The target was a Bacillales substrate-binding protein from a branched-chain amino acid ABC transporter, possibly a single domain of it, with this sequence: MGLEDSNSIDAIGVHREQNCVTLALIDSEGWENEKQHLIMLQEKLNSYLNFILSGEIYSSYPDAKGKNVEINIYFKYDFPEKCKIFLGNVEELMTTEGITLSHRVG

The starting design was an 81-residue minibinder: QMTLEEADEEIRRFIFQALEESSKLKGKSRLVIFSNPYFDFGVLVGNGPDENGKGLAVSKPKDDKDTPHAKLREIGEELLN

The predicted pose of the binder on its target:
């Protein structure tokens, strides 16, 4: 669990009303080393993307079938400008794949 | 009556608490189900698979050119310069 565990989904949930499955990605790391942090975040997001595109999400969680897929990143700490740019570019890519990327800080 | 914003905040707190517990635990993971009026969430607390050998592990992505995975890697690499 967490950024150092790039080969796992931290949490998965379904919305009761909004036909949506959400994959939670937990980022509890500080930003002292921005480059290393972005490398770890990119690698974990790529594992999440593969979980969706390979279909593993549907075999592991059948309740996700027929639902819109969302990835939500939960940051413990405010992130720097480089991360803001990164998230914007990744959001565009995810949208082309039919995936909503969102985040929260706190 | 709980609002959507309150339900989402409750999930956020639960997930961060689970992460803190996981960093301190030794042994097998537990799948913990959290529910409120808006969401049902499953979170692994601990390190490794659950008691039934199940986990949230994922396959590694293929590293082929012109795939979404390659594009995502390129986005990250451009910001490292």
């Amino acid at each position: 669990m967490g950024l150092e565990d790039s080969n796992s989904i931290d949490a998965i949930g379904v919305h009761r009303e909004q036909n949506c499955v959400t994959l939670a990605l937990i980022d509890s790391e500080g930003w002292e080393n921005e480059k290393q942090h972005l490398i770890m975040l990119q690698e974990k997001l790529n594992s999440y993307l593969n979980f969706i595109l390979s279909g593993e999400i549907y075999s592991s969680y059948p309740d996700a079938k027929g639902k819109n897929v969302e990835i939500n990143i939960y940051f413990k700490y405010d992130f720097p400008e480089k991360c803001k740019i990164f998230l914007g570019n990744v959001e565009e890519l995810m949208t082309t794949e039919g995936i909503t990327l969102s985040h929260r800080v706190g | 009556q709980m609002t959507l914003e309150e339900a989402d905040e409750e999930i956020r707190r639960f997930i961060f608490q689970a992460l803190e517990e996981s960093s301190k635990l030794k042994g097998k993971s537990r799948l913990v189900i959290f529910s409120n009026p808006y969401f049902d969430f499953g979170v692994l607390v601990g390190n490794g698979p659950d008691e039934n050998g199940k986990g949230l592990a994922v396959s590694k992505p293929k590293d082929d050119k012109d795939t979404p995975h390659a594009k995502l890697r390129e986005i990250g690499e451009e910001l490292l310069n």

All the structures and binding effects described here came from a structure prediction model, and none from a laboratory experiment.

Let us walk across the site. The binder's first helix lay against target strands bearing Ala11, Ile26, Tyr74 and Arg104. Its second strand paired, backbone to backbone, with the target's Ile12 and Val14, and the following loop ran past target Asn7, Ile9 and Asn50. Its second helix rested on a helical face of the target, where nonpolar Leu45, Phe86, Val90 and Leu93 met polar Gln42 and Asn46. Each variant was made from the best binder so far, the working design, and compared with it.

We begin in the second strand, with Phe39→Gly + Phe41→Val. Phe39 had rested on the target's His15, and Phe41 on its Ala11, Ile12, Gly13 and Thr22. Predicted affinity decreased, and the starting design stayed. Neither new residue could be placed reliably. Losing aromatic surface probably weakened the strand's hold, though the cost could not be assigned to either ring.

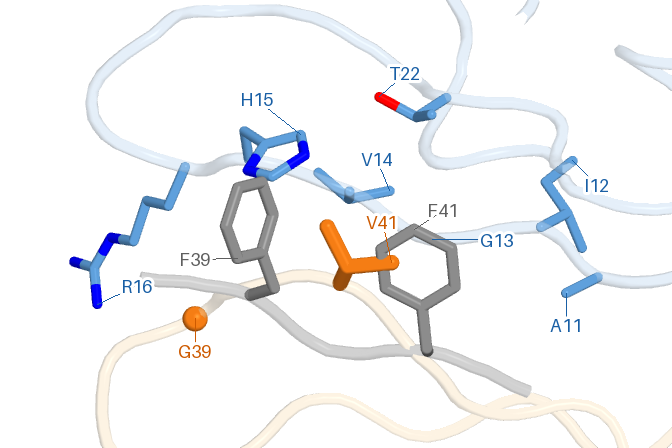
Phe39→Gly + Phe41→Val, with old side chains in gray, new ones in orange, and target residues including Ile12, His15 and Thr22 in blue. Dashes in these pictures mark polar contacts in a single prediction; only those that persist from model to model count as bonds in the text.

Asp8→Glu + Ser23→Lys changed the first helix. Asp8 had hydrogen-bonded to target Tyr74 and formed a salt bridge with Arg104, while Ser23 had no lasting partner. The calculation favored the pair, and it became the working design. Glu8 kept only the salt bridge, Lys23 found no stable contact, and binder Ala18 now met target Met1. These contacts did not clearly explain the gain.

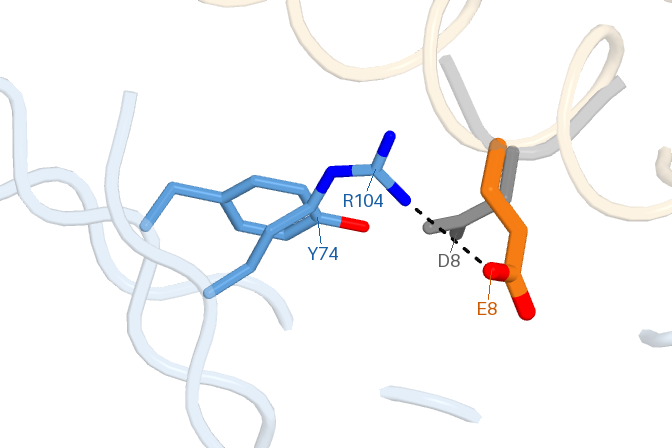
Asp8→Glu beside the target's Tyr74 and Arg104.

In the second helix came Leu72→Tyr + Gly76→Ile. Leu72 had nestled among target Gln42, Leu45, Asn46 and Val90, and Gly76 had just grazed Gln42 and Phe86. The variant was predicted to diminish binding and was dropped. Tyr72 left target Leu45 and reached Leu49, Leu93 and Met94, while Ile76 pressed against Leu38, Gln42 and Phe86. Binder Ser59 and His69 lost hydrogen bonds, so the added bulk may have shifted the helix and loop.

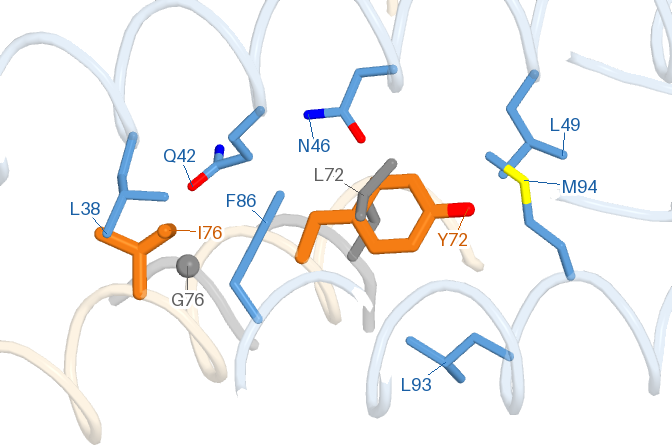
Leu72→Tyr + Gly76→Ile among target residues including Leu38, Gln42, Asn46 and Phe86.

Ile15→Leu altered a first-helix residue that had touched the target's Ala11 and Ile26. Predicted affinity increased, and the mutation was kept. Leu15 lay against target Ile26 and Tyr74, and binder Gly46 gained a backbone hydrogen bond with target Met1. Leucine branches farther from the backbone, which probably suited both the helix and this nonpolar patch.

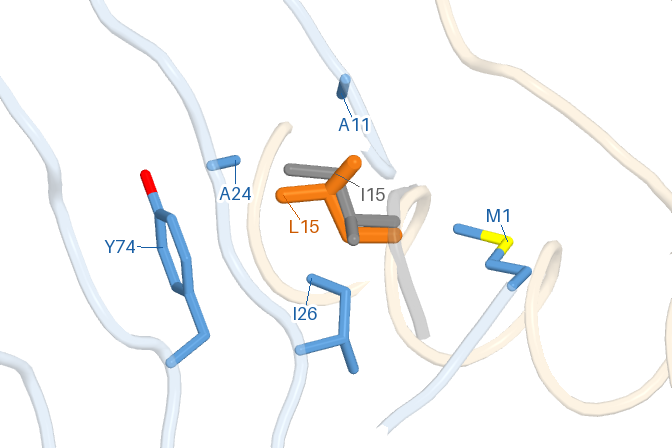
Ile15→Leu with target Met1, Ala11, Ala24, Ile26 and Tyr74.

Now consider Gly42→Val + Ala57→Arg. Gly42, in the second strand, had paired with the backbone of target Ile12, and Ala57, in the loop, had brushed target Asn7 and Glu56. Predicted affinity increased greatly, and both mutations were carried forward. Yet Val42 made the same backbone bond and Arg57 only skimmed Asn7, leaving the large effect unexplained by contacts. Valine may have steadied the strand, but neither mutation was tested alone.

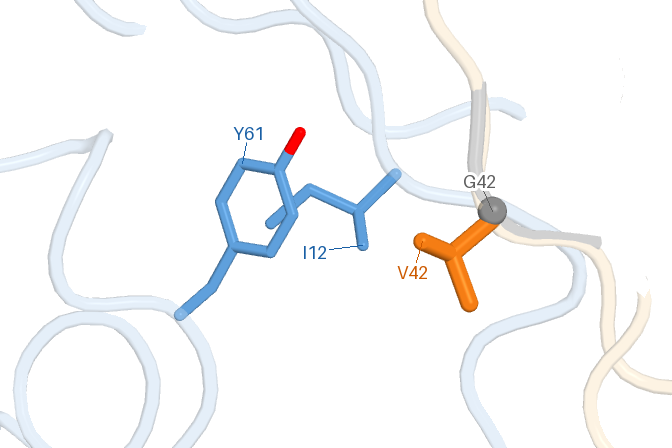
Gly42→Val near target Ile12 and Tyr61.

Back in the first helix, Ile11→Leu replaced a residue in only marginal contact with target Tyr74. It was favored by the calculation and joined the working design. Leu11 was just as peripheral, but binder Leu4, Lys23 and Ser35 gained contacts with target His15, Ser28 and Arg16, respectively. The benefit may have been indirect, through a better-seated helix.

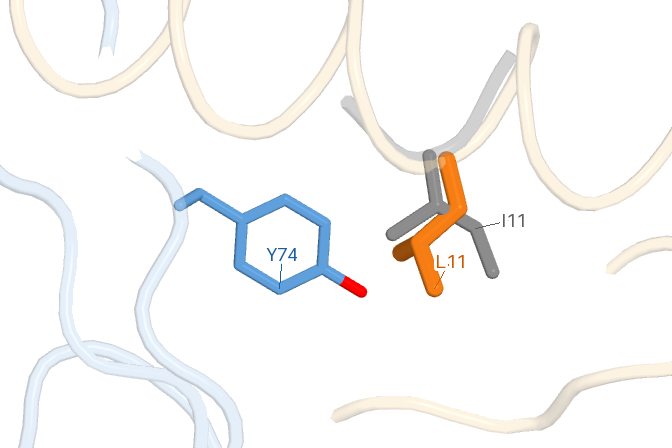
Ile11→Leu next to the target's Tyr74.

Leu4→Ile changed the first-helix residue that now leaned on target His15. Predicted affinity was essentially unchanged, so Leu4 stayed. Isoleucine met the same histidine, suggesting that this contact was indifferent to where the side chain branched.

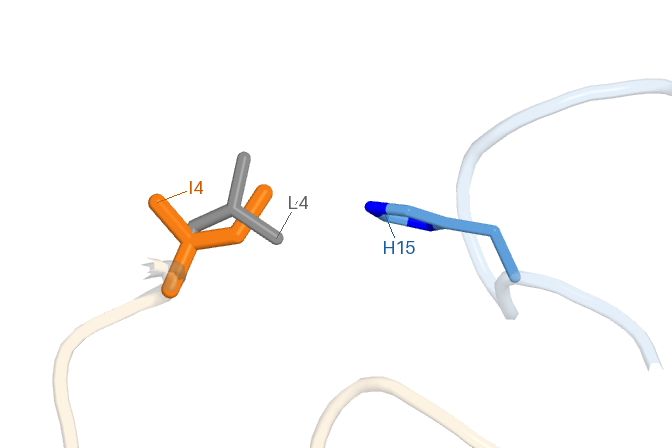
Leu4→Ile beside target His15.

Leu72→Asn returned to the second-helix position surrounded by target Gln42, Leu45, Asn46 and Val90. The calculation disfavored it, and leucine remained. Asn72 hydrogen-bonded to Asn46 and the backbone of Gln42 but no longer reached Leu45 or Val90, and binder His69 lost a hydrogen bond to Asn46. The new polar bonds apparently could not repay the lost nonpolar packing.

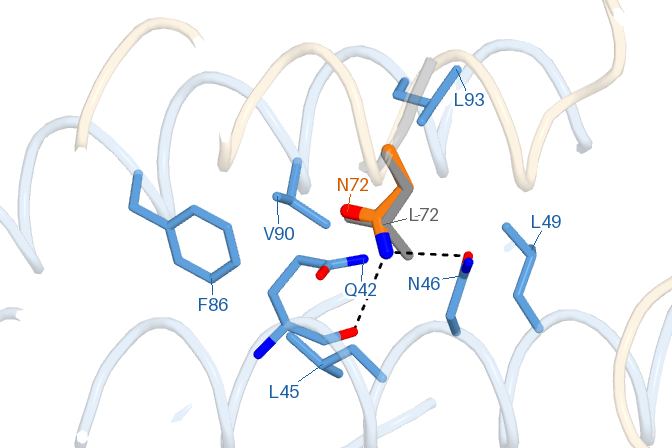
Leu72→Asn amid target residues including Gln42, Leu45, Asn46 and Val90.

Next was Leu19→Ile + Val58→Ser. Leu19, in the first helix, had touched target Met1 and Ile26. Val58, in the loop, had paired with the backbone of target Asn7 and lain against Ile9, Ser47 and Phe51. The combination was predicted to boost binding and became the working design. Ile19 kept the same partners, while Ser58 gave up Ile9 and added hydrogen bonds to target Asn50 and the backbone of Ser47. Binder Arg57 also bonded to Asn7. A small hydroxyl plausibly suited this partly polar spot, although Ile19 may have contributed.

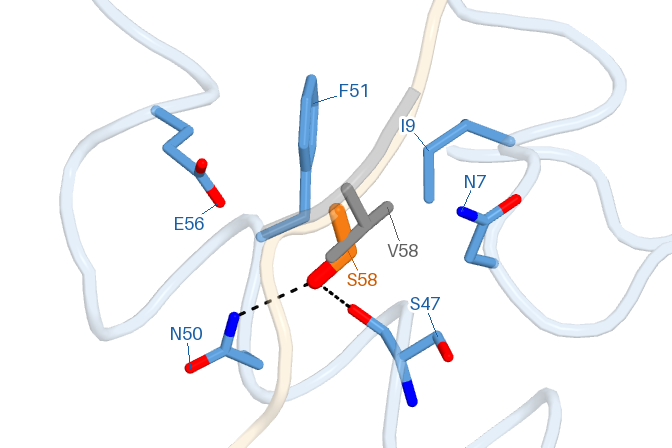
Val58→Ser with target residues including Asn7, Ser47, Asn50 and Phe51.

Phe16→Gln + Lys23→Met both fell in the first helix. Phe16 had spread over target Ile26, Ser28, Tyr74, Phe75 and Lys76, and Lys23 by now formed a salt bridge with target Glu29. The calculation showed no real preference, and the working design stood. Gln16 hydrogen-bonded to Ser28, and Met23 scarcely reached Glu29. The contacts did not reveal why so much could be given up at no evident cost.

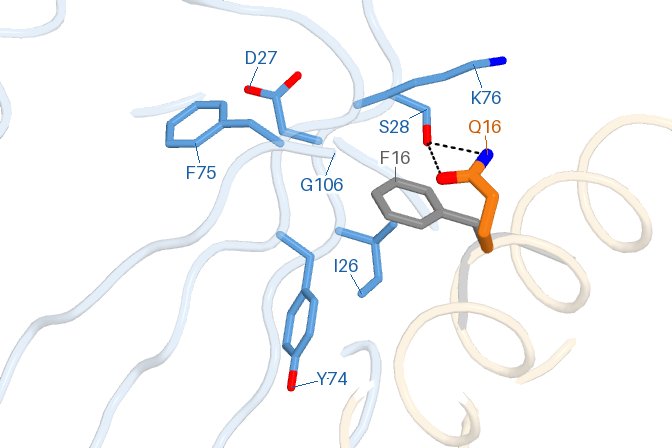
Phe16→Gln facing target residues including Ile26, Ser28, Tyr74 and Lys76.

In the loop, Ser58→Pro + Pro61→Lys replaced the serine bonded to target Asn7, Ser47 and Asn50, and a proline resting on Asn50. Predicted affinity decreased, and neither was kept. Pro58 touched target Ile9 and Phe51 but lacked the bonds to Ser47 and Asn50, and Lys61 hardly met Asn50. Binder Arg57 and Ser59 also lost hydrogen bonds. Proline offers neither a hydroxyl nor a backbone NH, but either mutation could have disturbed this network.

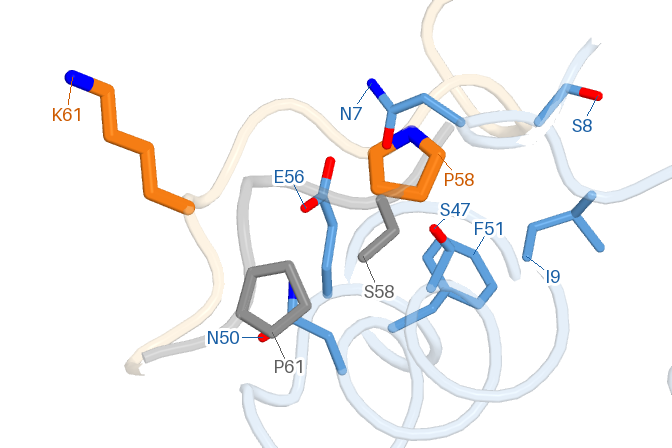
Ser58→Pro + Pro61→Lys near target residues including Asn7, Ile9, Asn50 and Phe51.

Pro68→Arg changed a second-helix residue that had sat against target Leu53 and Glu97. It was predicted to diminish binding, so proline stayed. Arg68 retained both partners and even added a salt bridge to Glu97, so the contacts did not account for the result. Perhaps proline's rigidity near the start of the helix mattered more than a charge pair.

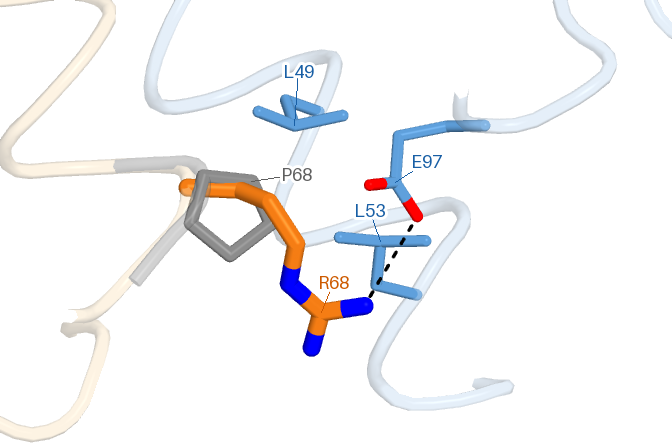
Pro68→Arg with target Leu49, Leu53 and Glu97.

Then came Arg57→His + Leu72→Glu. By this point Arg57 formed a salt bridge with target Asp5 and contacted Asn7 and Ser8, while Leu72 still sat among target Gln42, Leu45, Asn46 and Val90. The variant was disfavored by the calculation and set aside. His57 kept only Ser8, and Glu72 held no consistent contact. A carboxylate probably fitted poorly beside Leu45 and Val90, though the loop's losses may also have counted.

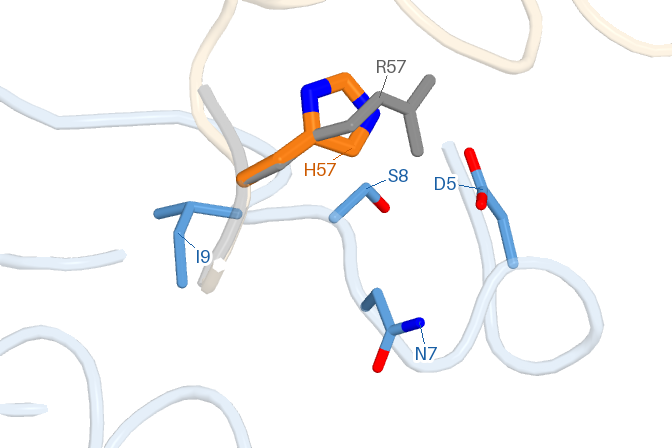
Arg57→His beside target Asp5, Asn7, Ser8 and Ile9.

Arg57→Asn + His69→Leu replaced that same arginine, along with a second-helix histidine that had hydrogen-bonded to target Asn46 and touched Leu49 and Asn50. Predicted affinity decreased, leaving the working design in place. Asn57 made only glancing contacts, without the Asp5 salt bridge. Leu69 preserved the packing and backbone bond but lost the side-chain bond to Asn46. Either polar loss could have been responsible.

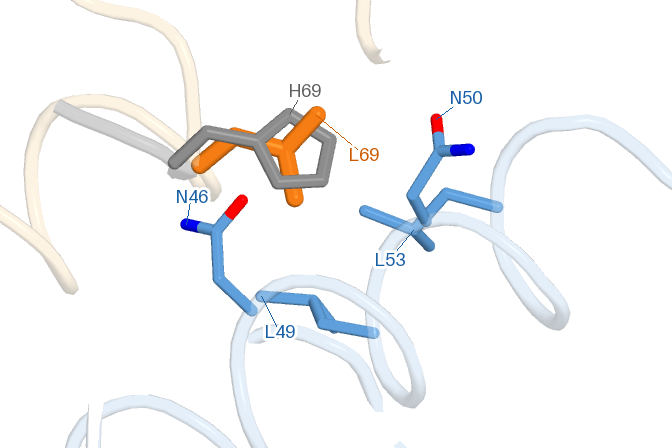
His69→Leu against target Asn46, Leu49, Asn50 and Leu53.

Leu4→His revisited the first helix's contact with target His15. Predicted binding held about level, and leucine was retained. His4 stayed against His15 and added a hydrogen bond to it, which may merely have replaced bonds to water.

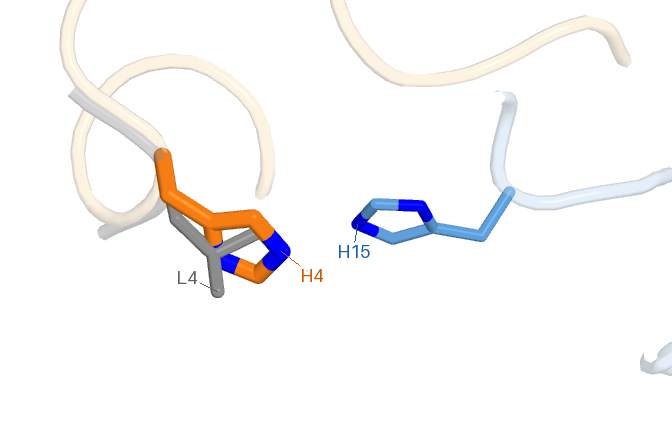
Leu4→His next to the target's His15.

With Leu44→Met + His69→Tyr, the old strand residue had paired with the backbone of target Asp10, and the histidine had engaged target Asn46, Leu49 and Asn50. The calculation rated the variant about equal, and it was not adopted. Met44 kept the pairing and reached target Ser8. Tyr69 traded the side-chain bond to Asn46 for one to Asn50 and also touched target Leu53, plausibly an even exchange.

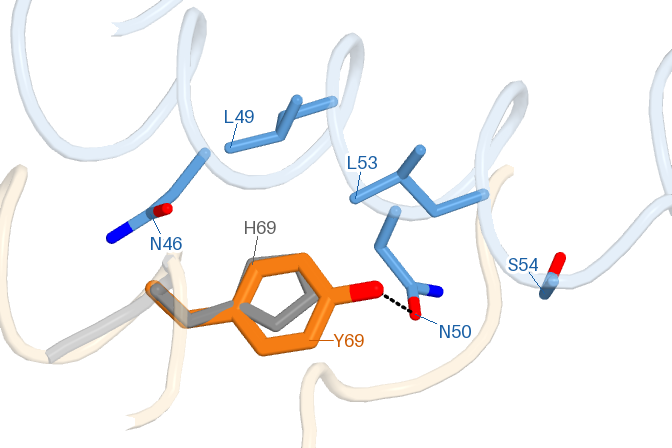
His69→Tyr with target Asn46, Leu49, Asn50, Leu53 and Ser54.

Ile19→Val shortened a first-helix side chain lying on target Met1 and Ile26. Predicted affinity hardly moved, so Ile19 remained. Val19 kept both partners and added target Gly2, while binder Ser22 lost touch with Met1. The smaller nonpolar group seemed sufficient.

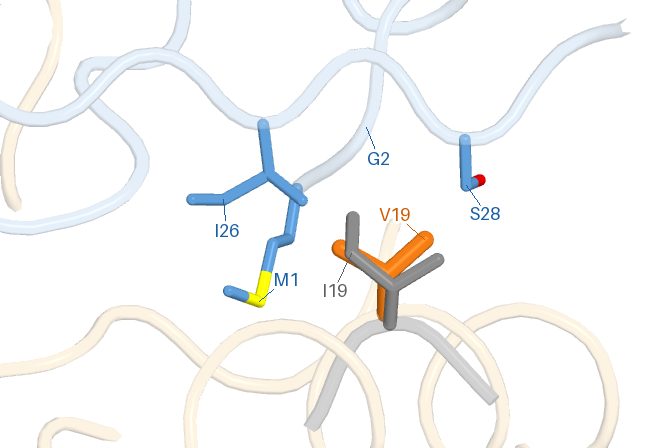
Ile19→Val near target Met1, Gly2, Ile26 and Ser28.

Arg12→Ala + Pro61→Lys spanned the first helix and the loop. Arg12 had lain along target Tyr74 and the like-charged Arg104 while hydrogen-bonding to the backbone of Gly106, and Pro61 had rested on target Asn50. The pair was predicted to diminish binding and was not kept. Both new residues retained their packing partners, but the Gly106 bond vanished, as did the bond from binder Ser59's side chain to Asn50. These losses may have outweighed any relief of charge repulsion.

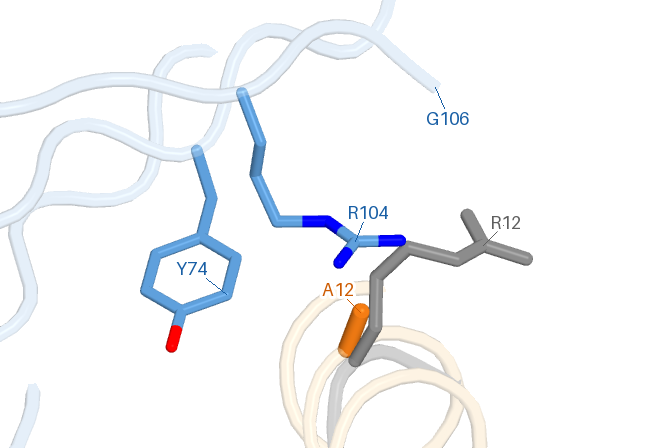
Arg12→Ala beside target Tyr74, Arg104 and Gly106.

The best design overall therefore carried Asp8→Glu + Ile11→Leu + Ile15→Leu + Leu19→Ile + Ser23→Lys + Gly42→Val + Ala57→Arg + Val58→Ser. The calculation favored it over the start by a wide margin and modelled its interface with confidence.

Its sequence was: QMTLEEAEEELRRFLFQAIEESKKLKGKSRLVIFSNPYFDFVVLVGNGPDENGKGLRSSKPKDDKDTPHAKLREIGEELLN

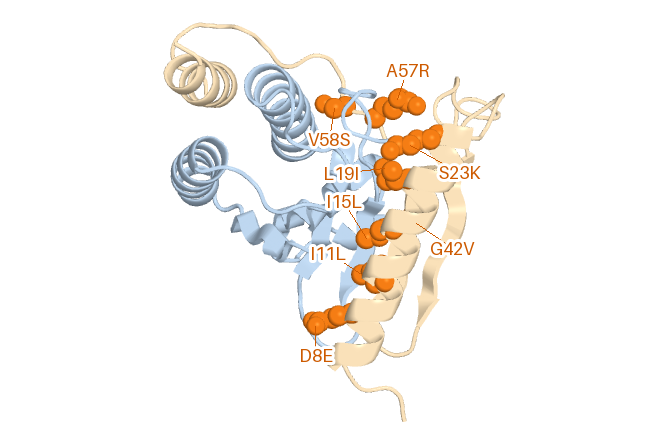
The whole final complex, with the target in pale blue, the binder in pale orange, and side chains that differ from the start as orange spheres.

So what did this target want from a binder? The predictions favored a strand paired along the target's backbone from Asp10 to Arg16, with aromatic Phe39 and Phe41 retained. Valine at binder position 42 and arginine at 57 together brought the largest predicted gain. In the loop, the favored arrangement was polar, with Arg57 reaching target Asp5 and Asn7, and a small Ser58 bonding to target Ser47 and Asn50.

In the binder's first helix, the predictions preferred leucine to isoleucine at 11 and 15, near target Tyr74, and tolerated the alternatives tried at 4, 16 and 19. In the second helix they favored proline at 68 and a medium-sized nonpolar leucine at 72, against target Leu45 and Val90. Position 69 appeared to accept a hydrogen-bonding ring, either histidine or tyrosine.

The clearest things to avoid were asparagine at binder position 72 and arginine at 68, each disfavored alone despite new polar contacts. Less certainly, since they came in pairs, the predictions argued against stripping the strand's rings, putting tyrosine or glutamate at 72, enlarging Gly76, replacing Arg12 or Arg57, and placing proline at 58, lysine at 61 or leucine at 69.